The target was peptide chain release factor 2 from Chlamydiota.

Target sequence: MKKDKMHKFFDDKAMIIDNLRSIKSNLEEIEEISLFDPDETLYNEILSLIDDAKASDTSSALAEIIQKAKVIETALDSWFAKEGIETLELSWPEF

Starting minibinder sequence: PDLSLLTEAEVDFLVLKFRQNPGVRDPFGLFRFIVYDLFGKPDISDDELRKLFGDFMIYFDELNN

Predicted starting complex, target first:
């Protein structure tokens, strides 16, 4: 039976969605957001990634979402490091 | 309780999550997140989801007896 694999998939999916929401929340709290994310390009991408994650039914789809999210996470962590703010350093599932 | 909208694996996952989170502040919110966002069933109406939640909680409570 595949119950344990299904449960792992749902746990990984939940972790990914939670991480994406954390990125979104941190973007929303940046005081001078236009210096970091002019035109809301990263913000709109994170919204799209959240929707994509909710719609994902394969580990391959989730893995692609993680790769895109890590680009945004890295940019946020660099910005936070310059401001002396603790970086996110999120844990992502591996497939 | 009528849980026919969910597969056996989905019900088992819900049981596990509610056992892991016995003091969750918003149990319906957790249920809604799992069904809509993890199981991918956003077509279930709010009214149907609330009925399903009630049926799940009856089932969950019976398991704990």
């Amino acid at each position: 039976m595949k119950k344990d694999k299904m449960h792992k998939f749902f746990d990984d999916k939940a972790m990914i969605i939670d991480n994406l929401r954390s990125i979104k929340s941190n973007l929303e709290e940046i005081e001078e957001i236009s210096l970091f994310d002019p035109d809301e390009t990263l913000y709109n991408e994170i919204l799209s990634l959240i929707d994509d994650a909710k719609a994902s039914d394969t580990s391959s789809a989730l893995a692609e979402i993680i790769q895109k999210a890590k680009v945004i996470e890295t940019a946020l962590d660099s910005w936070f490091a310059k401001e002396g703010i603790e970086t996110l350093e999120l844990s992502w599932p591996e497939f | 309780p009528d849980l026919s909208l969910l597969t056996e694996a989905e019900v088992d996952f819900l049981v596990l999550k509610f056992r892991q989170n016995p003091g969750v502040r918003d149990p319906f919110g957790l249920f809604r997140f799992i069904v809509y966002d993890l199981f991918g069933k956003p077509d279930i109406s709010d009214d149907e989801l609330r009925k399903l939640f009630g049926d799940f909680m009856i089932y969950f409570d019976e398991l704990n007896n």

All structures and binding outcomes described here were predicted by computer from a model of the interface, and none was measured.

## F33V in the second helix

With the substitution F33V, computed binding fell far below that of the starting design, which remained the reference. The binder's F33 had rested against A14, I17 and R21 of the target, whereas valine kept no lasting contact. Although the binder gained contacts with target F10 and H7 elsewhere, these apparently could not replace a ring large enough to span successive turns of the target helix.

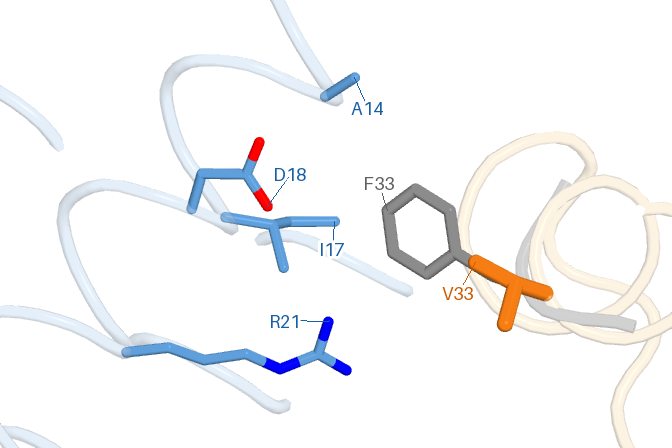
F33V is shown with the old side chain in gray, the new one in orange, and target A14, I17, D18 and R21 in blue. These views use one predicted model apiece and draw its polar contacts as dashes; the text counts only contacts that most of the models share.

## L38V in the second helix

The L38V variant came out ahead in the prediction and became the reference. Leucine had lain against target K13 and A14. Valine kept the A14 contact and the hydrogen bond from its own backbone to K13, and it also met target F10. Elsewhere, binder E10 gained contact with that same ring, while binder D37 lost its backbone hydrogen bond to K13. The compact, branched side chain probably fitted the nonpolar surface around F10 and A14 more closely.

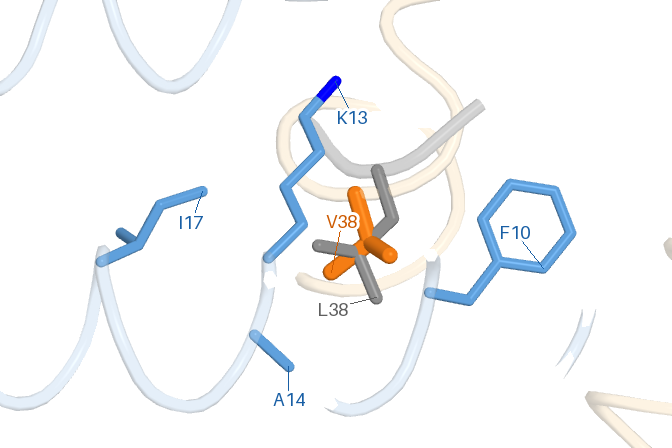
L38V is shown with target F10, K13, A14 and I17.

## D12T in the first helix

D12T left predicted affinity about the same, and the reference kept its aspartate. That residue had formed a salt bridge with target K3, whereas threonine made a hydrogen bond to target H7. One polar interaction seems to have compensated for the other, suggesting that a negative charge was not essential here.

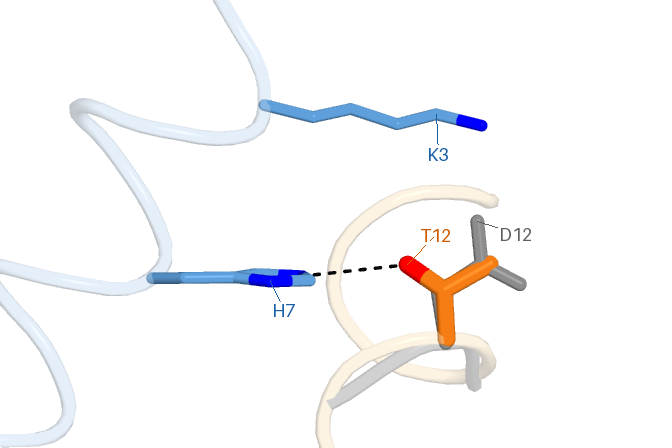
D12T appears beside target K3 and H7.

## D12W in the first helix

Computed binding went down with D12W. The salt bridge to target K3 disappeared, and the tryptophan only grazed target H7. An indole ring generally contributes most when buried, and here it appeared to find too little surface to repay the lost ion pair.

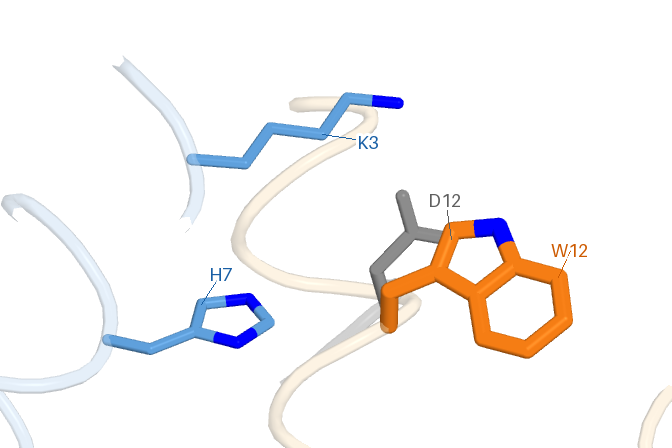
D12W is drawn with target K3 and H7.

## D12E in the first helix

The D12E variant finished roughly level with the reference in the prediction and was not carried forward. Like aspartate, glutamate lay against target K3 and formed a salt bridge with it. The flexible lysine could presumably accommodate a carboxylate set one methylene group farther out.

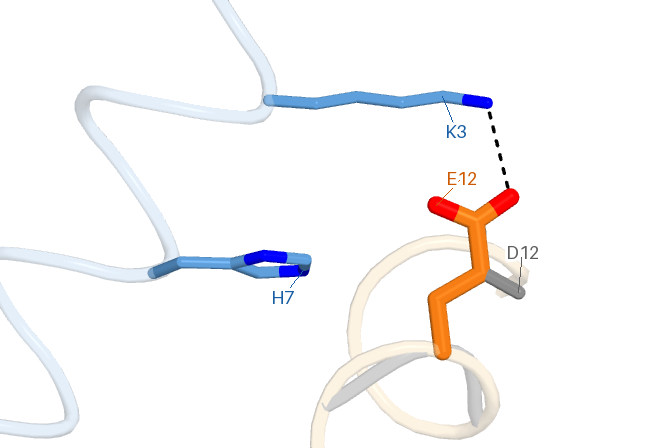
Target K3 and H7 accompany this view of D12E.

## F13L in the first helix

Predicted affinity was far lower for F13L. In the reference, binder F13 sat against H7, F10 and D11 of the target, but with leucine the binder could not be placed reliably, so there were no new contacts to compare. Hydrophobic character alone was apparently insufficient, and a flat ring may have been needed against the target's histidine and phenylalanine.

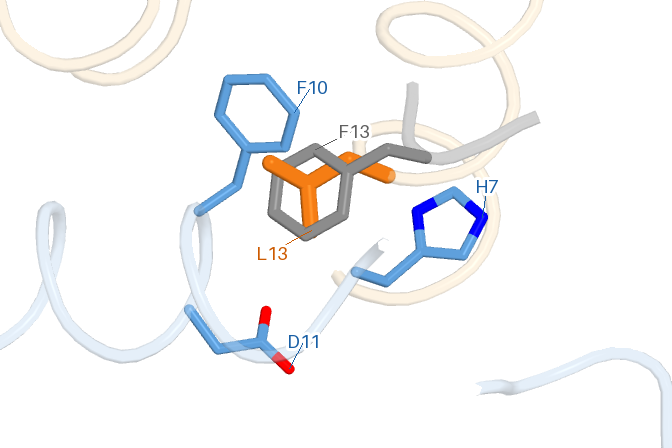
F13L is shown with target H7, F10 and D11.

## G40E in the loop

G40E put the binder behind the reference in the prediction. The glycine, just beyond the binder's second helix, had only brushed target K13 and K54. Glutamate leaned on target K54 and A55 but formed no salt bridge with either lysine. Fitting a long polar side chain here without a bonding partner, or losing glycine's backbone freedom, may have cost more than the added contact returned.

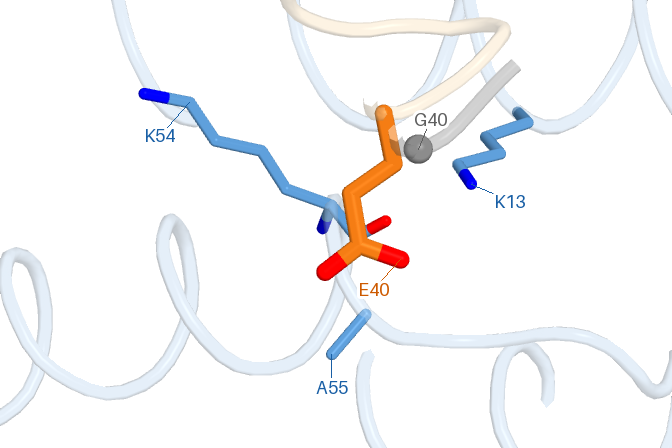
G40E appears with target K13, K54 and A55.

## A9H in the first helix

The substitution A9H lowered computed binding. Alanine had touched target M6 while its backbone made a hydrogen bond to target H7. Histidine reached both K3 and M6 of the target, but the hydrogen bond was absent. The larger ring may have kept this end of the binder helix from settling closely.

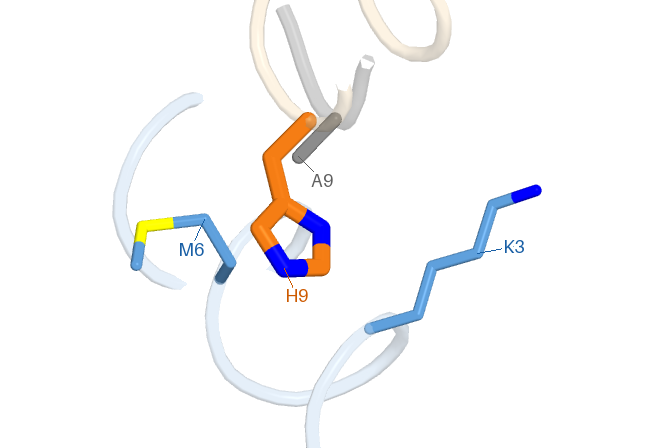
A9H is drawn beside target K3 and M6.

## E10D with V38T

Together, E10D and V38T came out far behind in the prediction. Binder E10 and V38 had both contacted target F10, with V38 also engaging target K13 and A14, but the variant yielded no dependable bound arrangement. Aspartate shortened one side chain, and threonine put a hydroxyl in place of a methyl group in the other. Either could have disturbed the nonpolar contact around F10, and their effects could not be separated.

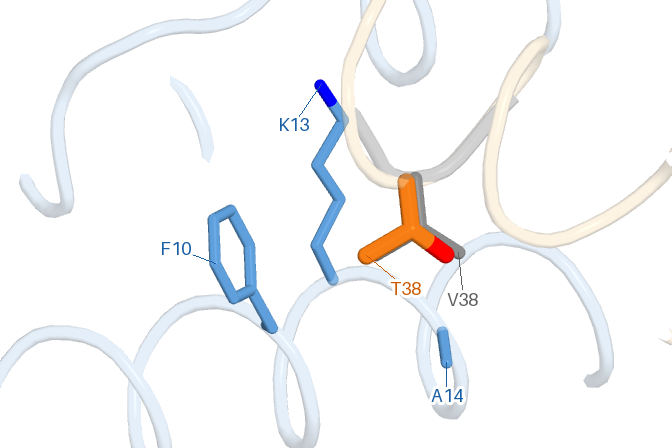
V38T is shown with target F10, K13 and A14, with the variant superimposed on the reference pose.

## E10Y in the first helix

With E10Y, predicted affinity was lower than for the reference. Tyrosine lay against target F10 as glutamate had, and binder L16 gained a contact with target H7. These contacts did not explain the decline, but offering F10 another aromatic neighbour brought no net benefit.

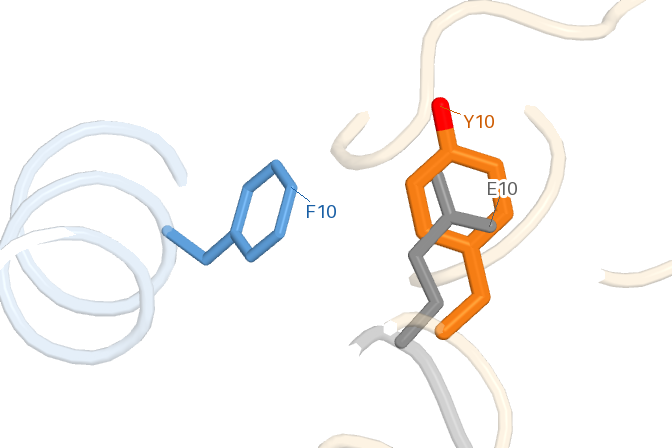
E10Y appears next to target F10.

## E10R in the first helix

Computed binding also went down with E10R. Arginine preserved the contact with target F10, so again no lost contact accounted for the result. Since tyrosine and arginine both added bulk and removed a negative charge, glutamate's size or charge may have better suited this lysine-rich stretch of the target.

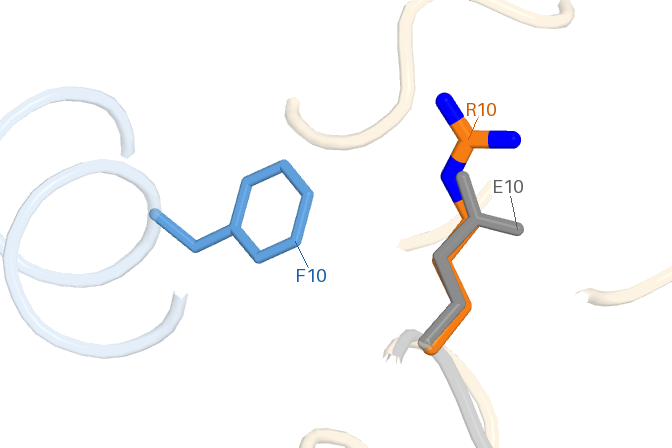
E10R is shown alongside target F10.

## D12W with V38M

The variant combining D12W and V38M had far lower predicted affinity. Its position on the target was too uncertain to tell what replaced the salt bridge from binder D12 to target K3, or the contacts of binder V38 with target F10, K13 and A14. D12W alone had caused a smaller decline, so methionine appeared to add to the damage, at least in this pairing. That agreed with the earlier preference for compact valine over the longer leucine.

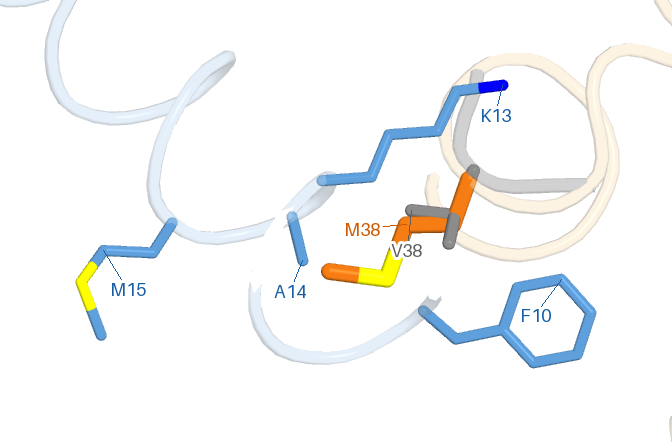
V38M is drawn with target F10, K13, A14 and M15, with the variant overlaid on the reference pose.

## G40Q in the loop

G40Q came out behind in the prediction. Glutamine rested on target K54, which glycine had only skimmed, but made no hydrogen bond. Elsewhere, binder F33 gained contact with target D18, and binder D12 lost its close packing against target K3. Because glutamine and glutamate both fared worse, side-chain length was a likelier cause than charge.

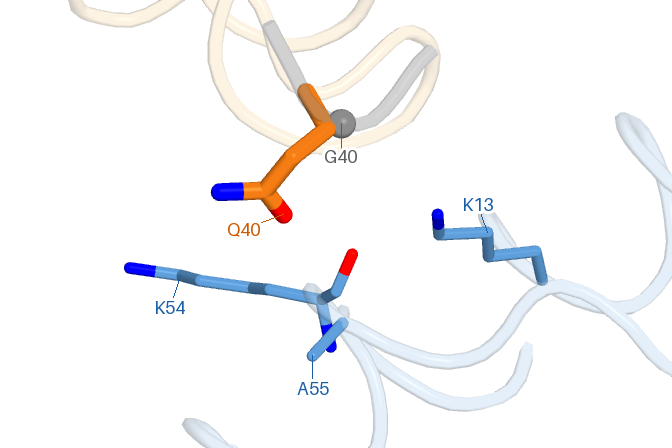
G40Q appears beside target K13, K54 and A55.

## D12N with L16F

Pairing D12N with L16F reduced computed binding. Asparagine gave up the salt bridge to target K3 and, unlike threonine earlier, found no stable partner in its place. Phenylalanine at binder position 16 made fuller contact with target H7 than leucine had. The loss at position 12 may have outweighed that added contact, although neither substitution was tested alone.

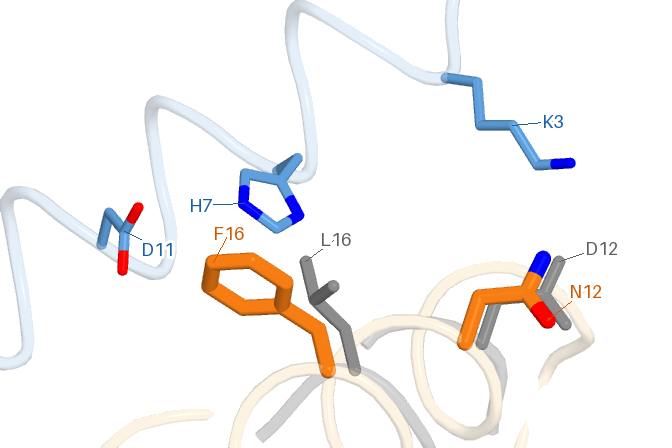
D12N and L16F are shown with target K3, H7 and D11.

## F13Y in the first helix

Predicted affinity was higher with F13Y, which joined L38V in the new reference. Tyrosine retained the ring contacts with target H7 and F10 and formed a hydrogen bond to target D11, which phenylalanine had simply lain against. A hydroxyl can donate such a bond to a carboxylate, and this probably explained the gain, which came even though binder A9 lost its contact with target M6.

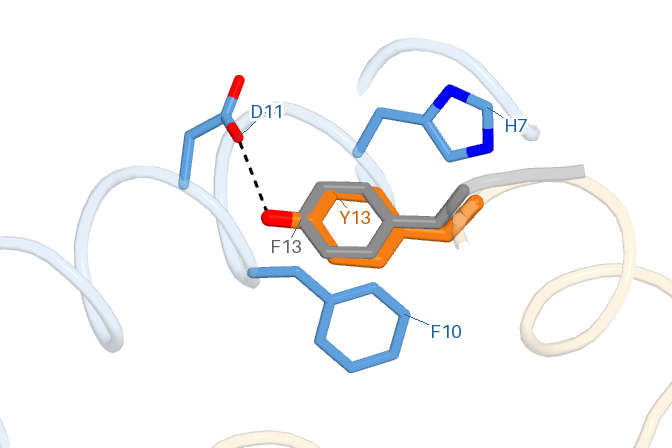
F13Y is drawn with target H7, F10 and D11.

## A9V with G40S

Computed binding went up with A9V and G40S, and both were carried forward. In the reference, binder A9 had only a glancing contact with target H7. Valine restored the packing against target M6 and made a hydrogen bond from its backbone to H7. In the binder's loop, serine turned glycine's faint contacts into hydrogen bonds with target K13 and the backbone of target K54. Both modest enlargements plausibly helped, but neither could be credited separately.

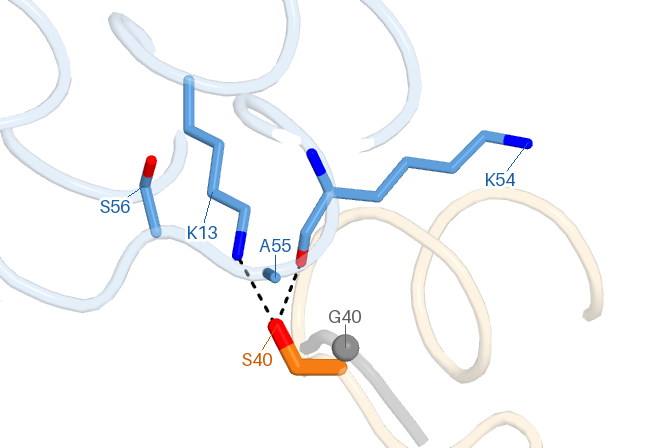
G40S is shown with target K13, K54, A55 and S56.

## The resulting design

The best design overall carried A9V, F13Y, L38V and G40S. It came out far ahead of the starting design in the prediction, and its interface was modelled with confidence.

Final minibinder sequence: PDLSLLTEVEVDYLVLKFRQNPGVRDPFGLFRFIVYDVFSKPDISDDELRKLFGDFMIYFDELNN

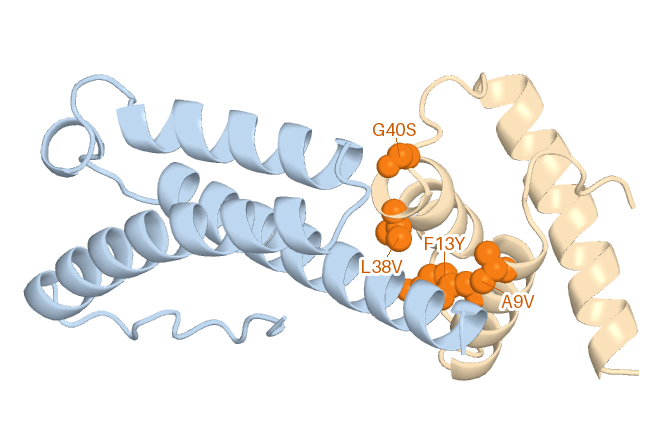
The whole final complex is shown with the target in pale blue, the binder in pale orange, and side chains that differ from the start as orange spheres.

## What the predictions favored

Against this target, the predictions favored an aromatic anchor on each contacting helix of the binder. Tyrosine at position 13 covered target H7 and F10 while bonding to D11, and phenylalanine at position 33 covered target A14 and I17. Compact, nonpolar valine at position 38 suited target F10 and A14. Binder E10 and F39 also bordered F10, with glutamate preferred to tyrosine or arginine at position 10.

Around this core, salt bridges joined binder D12 to target K3, binder K17 to target D11, and binder D37 to target R21 and K54. Position 12 accepted glutamate or threonine about equally well, while binder K17, D37 and F39 were never varied. At the edges, valine at position 9 and a small, hydrogen-bonding serine at position 40 were favored as a pair.

The predictions argued most strongly against replacing either aromatic anchor with a smaller aliphatic residue. They also disfavored histidine at binder position 9, tryptophan at 12, and long polar side chains at 40. Threonine and methionine at 38 looked risky as well, although each was seen only alongside another substitution.